Target, a thioredoxin family protein from Actinomycetes (possibly one domain of it): MTRQRRQIILLTQADCALCDHAKRVLVRVAADHPLAVEEIGLDTPAGRDLAVRHGVLFAPGVLLDGTPFGYGRLSEKKLRKALTRHAPPRTHE

Starting nanobody: QVQLQESGGGLVQAGGSLRLSCAASGSDISRATMGWYRQAPGKQREFVAISLSFGGRAAGSVKGRFTISRDNAKNTVYLQMNSLEPEDTAVYYCNVFVRLQDYWGQGTQVTVSA

The site spans a target helix, from Lys23 to Ala31, and a strand, from Leu35 to Ile40, with Arg5 and Gln7 alongside. At the start, the binder's CDR1 hydrogen-bonds to the strand's backbone, CDR2 lies against the helix, and CDR3 reaches Arg5, Gln7 and Glu38. Residues are numbered sequentially along each chain, not by an antibody scheme. All structures, and all verdicts on whether a swap strengthens, weakens or preserves binding, are computed rather than measured.

The first candidate combines p.Phe54Arg and p.Ala58Arg in CDR2. Phe54 rests against the target's Lys23, Leu26, Val27 and Val37, while Ala58 grazes Ala30 and Ala31. Predicted binding is reduced. Neither arginine keeps a steady contact. Charged side chains probably suit this greasy surface poorly, though the pair cannot be judged separately.

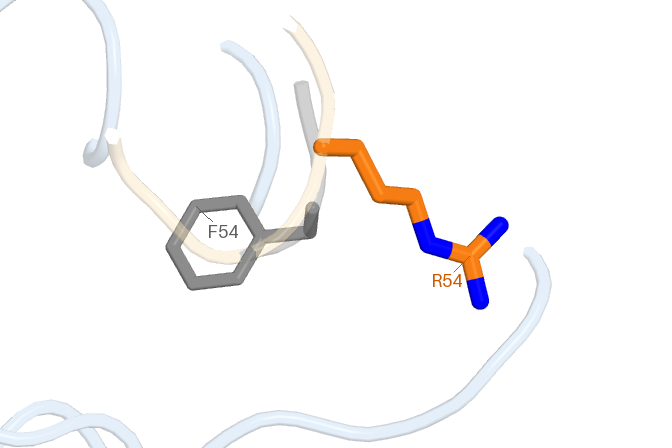
Close-up of p.Phe54Arg with the old binder laid onto the new pose, the old side chain gray and the new one orange; target residues, blue in these close-ups, are too distant to be drawn. These views use one predicted model apiece and draw its polar contacts as dashes; the text follows the consensus of the predictions, so the two can differ.

Next come p.Asp28Ser and p.Arg31Lys in CDR1. Asp28 has no lasting contact, while Arg31 meets the target's Glu39 through a salt bridge, packing and a backbone hydrogen bond. The modelled interface improves, and both swaps enter the running best. Lys31 keeps the same contacts and Ser28 makes none, so the contacts neither explain the gain nor show which swap is responsible.

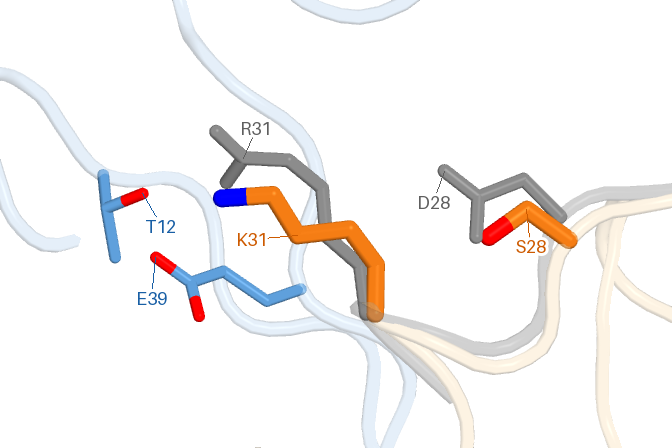
Close-up of p.Arg31Lys and p.Asp28Ser, with target Thr12 and Glu39.

In CDR3, p.Asp102Glu lengthens a side chain that forms salt bridges with the target's Arg5 and Arg90 and a hydrogen bond with Gln7. The swap is predicted to be very harmful. Glu102 holds only Arg5, and new CDR2 contacts with the target's Leu10 and Leu26 do not compensate. The charge is the same, so the extra carbon probably misplaces the carboxylate.

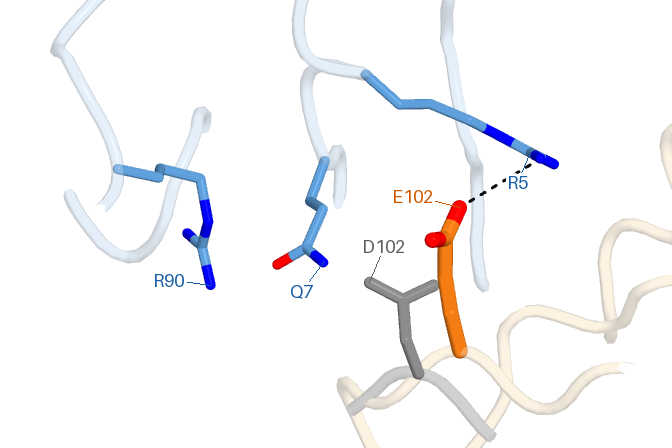
Close-up of p.Asp102Glu, with target Arg5, Gln7 and Arg90.

Also in CDR3, p.Phe97Asn replaces a ring that lies across the target's Gln7, Ile9, Ala36, Val37 and Glu38. This is predicted to boost binding, and Asn97 joins the running best. The asparagine touches just Ala36, and the binder shifts. Lys31 lets go of Glu39, and Thr33 loses its backbone-to-backbone bond with Val37. Meanwhile the binder's Phe47, Ile50 and Leu52 gain contacts with Ala31, Ala30 and Leu26, respectively. Removing the ring may let the binder settle against the helix.

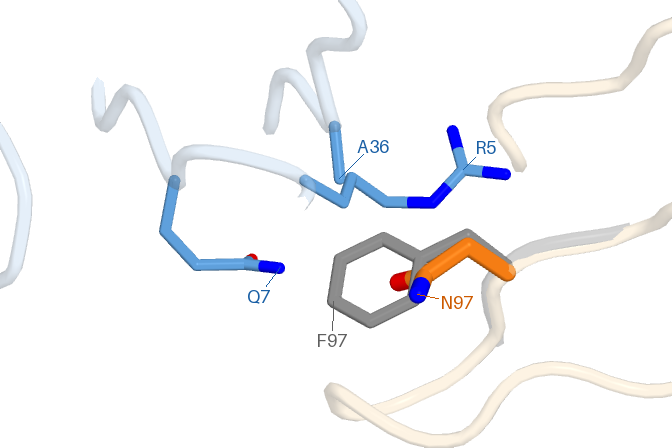
Close-up of p.Phe97Asn with the old binder laid onto the new pose, showing target Arg5, Gln7 and Ala36.

The following candidate pairs p.Lys31Gly with p.Asn97Glu. Lys31 now only brushes the target's Val37, and Asn97 sits against Ala36. The modelled interface deteriorates. Gly31 still brushes Val37, while Glu97 keeps Ala36 and adds a salt bridge to Arg5 and a hydrogen bond to Gln7. These gains do not explain the result. Glycine may loosen CDR1, or the new acid may compete with the binder's Asp102, but neither swap is tested alone.

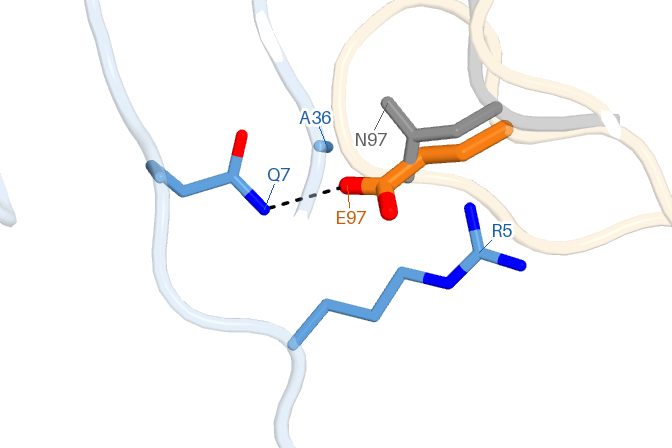
Close-up of p.Asn97Glu, with target Arg5, Gln7 and Ala36.

With p.Leu52Phe, the change falls on a CDR2 residue nestled among the target's Leu26, Val27, Ala30 and Val37. It is expected to reduce affinity. Phe52 reaches Leu35 but gives up Leu26, and the binder's Ile50 comes off Ala30. The ring seems too bulky for a space that leucine already fills.

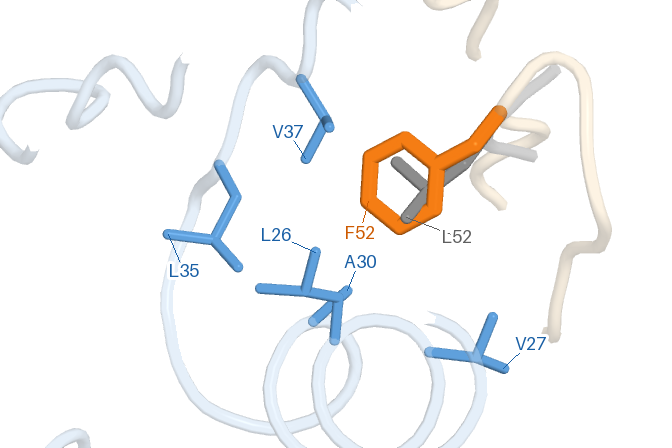
Close-up of p.Leu52Phe, with target Leu26, Val27, Ala30, Leu35 and Val37.

Nearby, p.Ile50Phe enlarges the CDR2 side chain that touches the target's Ala30. This is predicted to diminish binding. Phe50 spreads over Val27, Ala30 and Ala31, but the binder's Phe47 and Arg57 both lose Ala31. The ring apparently gains its contacts by displacing its neighbours.

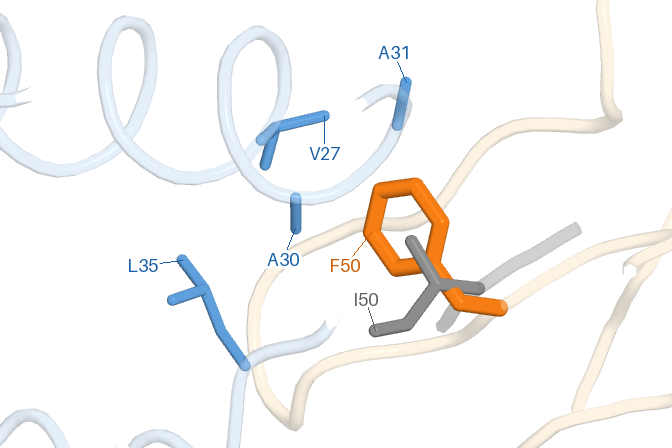
Close-up of p.Ile50Phe, with target Val27, Ala30, Ala31 and Leu35.

The swap p.Phe54Asp puts a small acid in place of the ring, which now lies among the target's Leu10, Lys23, Leu26, Val27 and Val37. Predicted binding is sharply reduced. The binder can no longer be placed reliably, so no new contacts can be described. Aspartate presumably cannot cover this hydrophobic patch and is costly to bury there.

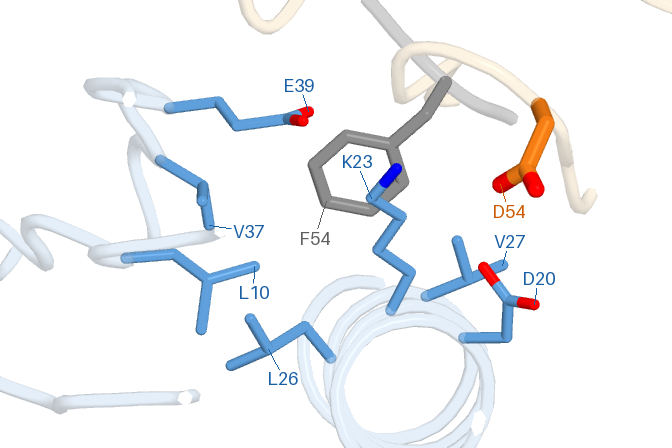
Close-up of p.Phe54Asp, with target Leu10, Asp20, Lys23, Leu26, Val27, Val37 and Glu39.

In CDR1, p.Lys31Arg restores the starting residue where lysine makes only glancing contact with the target's Val37. The swap is predicted to be helpful, and Arg31 is carried into the running best. It forms a salt bridge with Glu38, rather than with its original partner Glu39. In the shifted pose, arginine's longer reach and broad charged tip probably find an acid that lysine misses.

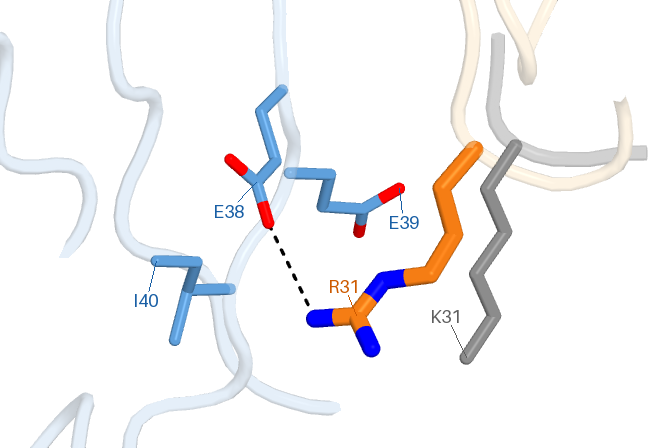
Close-up of p.Lys31Arg, with target Glu38, Glu39 and Ile40.

Then p.Gly56Thr adds a side chain at a CDR2 position that just skims the target's Val27. Predicted binding is reduced. Thr56 makes the same faint contact, so the interface offers no explanation. The loop may need a backbone shape that glycine adopts more easily.

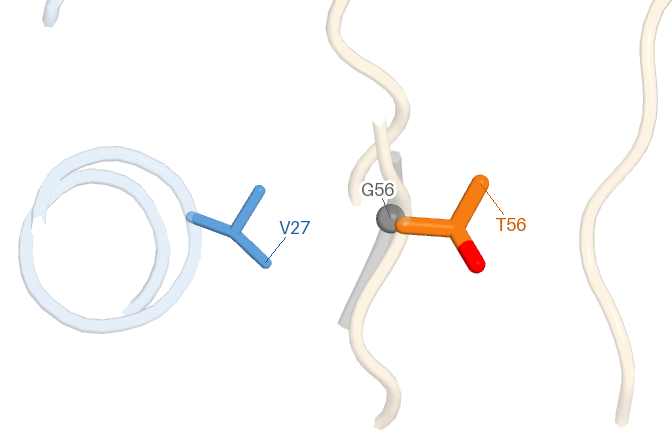
Close-up of p.Gly56Thr, with target Val27.

The swap p.Thr33Trp alters a CDR1 residue that rests on the target's Ala36 and hydrogen-bonds to the backbone of Val37. It is expected to reduce affinity greatly, and no dependable binding pose emerges. Tryptophan lacks threonine's hydroxyl and is probably too large to sit this close to the strand.

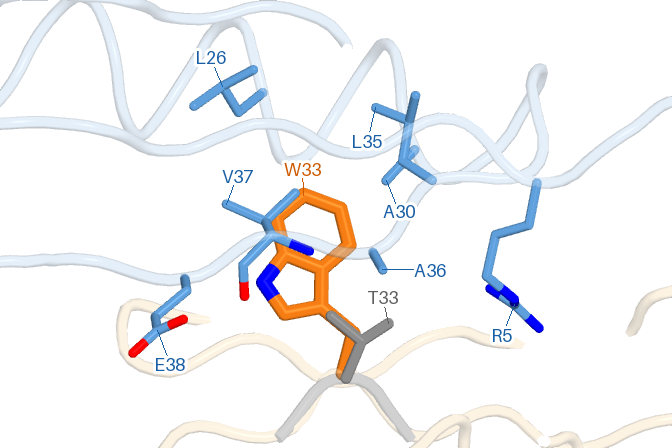
Close-up of p.Thr33Trp with the variant laid onto the earlier design's pose, showing target Arg5, Leu26, Ala30, Leu35, Ala36, Val37 and Glu38.

Back in CDR2, p.Phe54Leu puts an aliphatic side chain where the ring spans the target's Leu10, Lys23, Leu26, Val27 and Val37. The modelled interface deteriorates badly. Leu54 touches only Asp20 and Lys23. The binder's Ser53 gains a hydrogen bond to Glu39, but Leu52 loses Ala30, and Arg57 comes close to the target's similarly charged Arg28. Hydrophobicity alone appears insufficient to keep the loop seated.

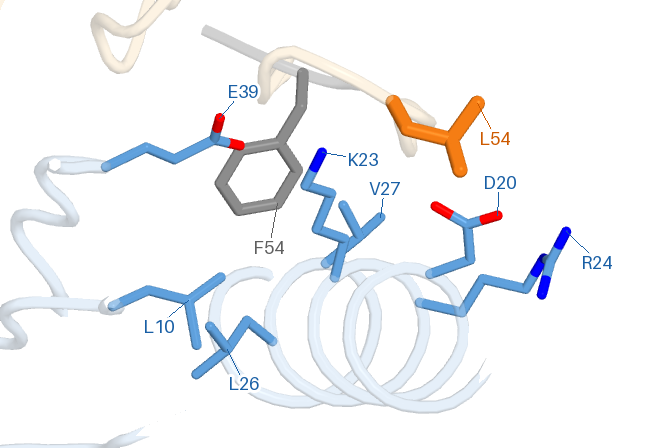
Close-up of p.Phe54Leu, with target Leu10, Asp20, Lys23, Arg24, Leu26, Val27 and Glu39.

With p.Phe54Ile, the same ring, lying on the same patch, gives way to a side chain branched near the backbone. This is predicted to diminish binding severely. Ile54 keeps only the target's Lys23, while the binder's Thr33 loses Ala36 and Leu52 loses Ala30. Losses beyond the swapped position suggest that the broad, flat ring anchors the whole pose.

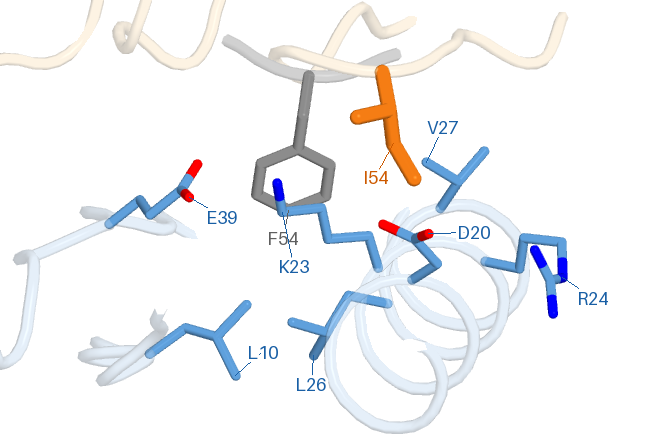
Close-up of p.Phe54Ile, with target Leu10, Asp20, Lys23, Arg24, Leu26, Val27 and Glu39.

In CDR1, p.Arg31Ile replaces the salt-bridge partner of the target's Glu38. The swap is predicted to be harmful. Ile31 lies only loosely near Val37 and Glu38, which fits the inference that this position needs both length and positive charge.

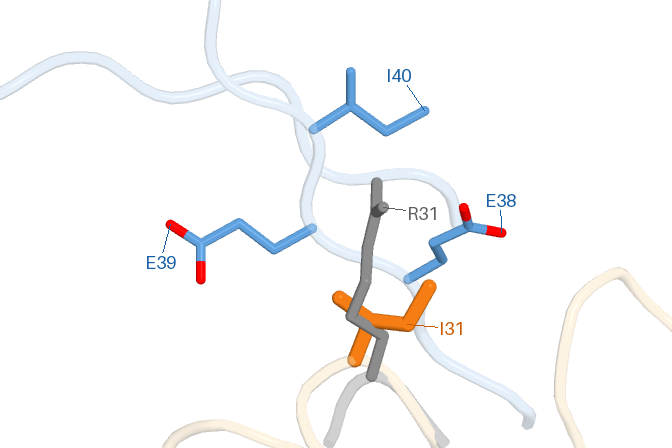
Close-up of p.Arg31Ile, with target Glu38, Glu39 and Ile40.

Another candidate, p.Phe54Pro, exchanges the aromatic ring between the target's helix and Val37 for a small ring tied to the backbone. Predicted binding falls steeply, and the binder's placement becomes uncertain. Proline likely leaves the patch uncovered and may also distort CDR2.

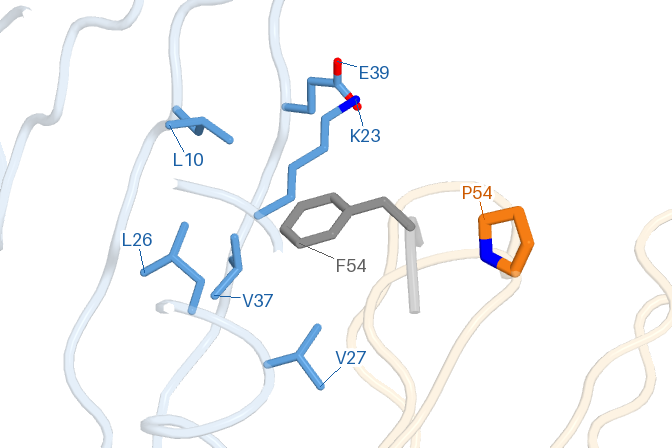
Close-up of p.Phe54Pro with the variant laid onto the earlier design's pose, showing target Leu10, Lys23, Leu26, Val27, Val37 and Glu39.

In CDR3, p.Asp102Ile removes an acid that, in the present pose, pairs with the target's Arg5. It is expected to reduce affinity. Ile102 leans on Arg5 but cannot form the salt bridge. Since glutamate also fares poorly here, albeit in the earlier pose, the position seems to call for a charge held on a short side chain.

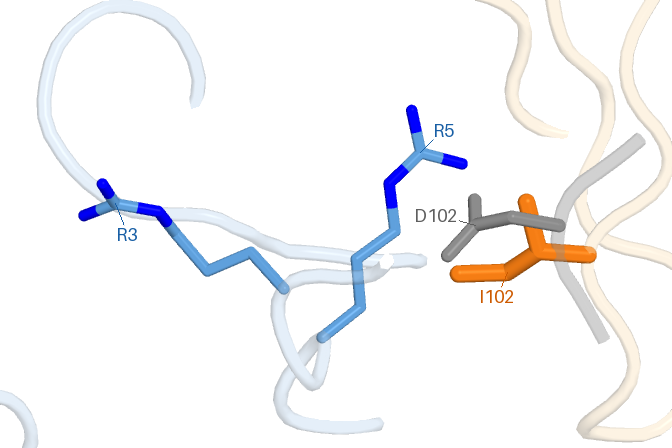
Close-up of p.Asp102Ile, with target Arg3 and Arg5.

The swap p.Gly56Arg places a long, positive side chain at the CDR2 glycine that grazes the target's Val27. The modelled interface deteriorates markedly. Arg56 likewise only grazes Val27, so the contacts do not account for the loss. As with threonine, giving up glycine may strain the loop that carries Phe54.

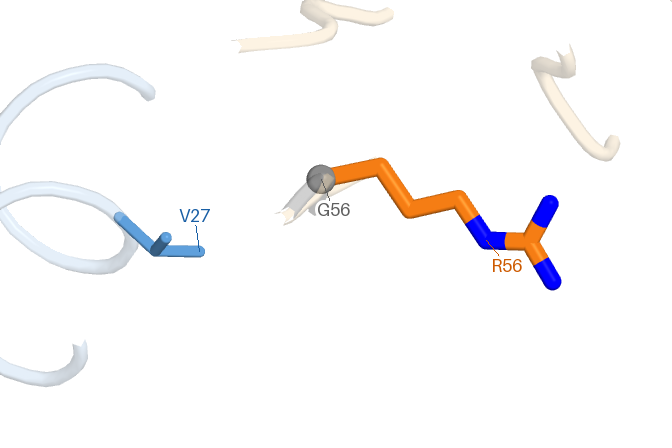
Close-up of p.Gly56Arg, with target Val27.

The best design overall carries p.Asp28Ser and p.Phe97Asn, with position 31 back at arginine. Its predicted binding is greatly improved over the start, and its interface is modelled with confidence.

Final nanobody: QVQLQESGGGLVQAGGSLRLSCAASGSSISRATMGWYRQAPGKQREFVAISLSFGGRAAGSVKGRFTISRDNAKNTVYLQMNSLEPEDTAVYYCNVNVRLQDYWGQGTQVTVSA

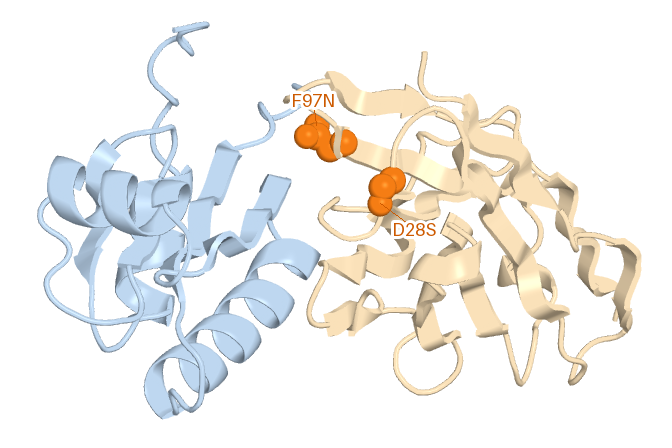
The whole final complex, with the target pale blue, the binder pale orange and the side chains that differ from the start as orange spheres.

Against this target, the predictions favor a hydrophobic core flanked by well-placed polar contacts. The binder's Phe54 carries that core, covering the target's Leu10, Lys23, Leu26, Val27 and Val37, and no replacement tried, charged or nonpolar, matches it. Beside it, the medium-sized aliphatic side chains of Leu52 and Ile50 fit the helix, leaving room for Phe47 and Arg57 to reach Ala31. Along the target's strand, the predictions favor a small hydrogen-bonding threonine at binder position 33, a compact asparagine at 97, and an arginine at 31 to reach Glu38. The target's Arg5 is best met by the short acid Asp102, supported by a hydrogen bond from the binder's Asn95. Ser28 is retained, though its own contribution is unknown.

The predictions argue against aromatic bulk at binder positions 33, 50, 52 and 97, against replacing Gly56, and against lengthening or neutralizing Asp102. They also caution against judging a swap by its own contacts alone, because a side chain that touches more of this target can leave the binder as a whole less well seated.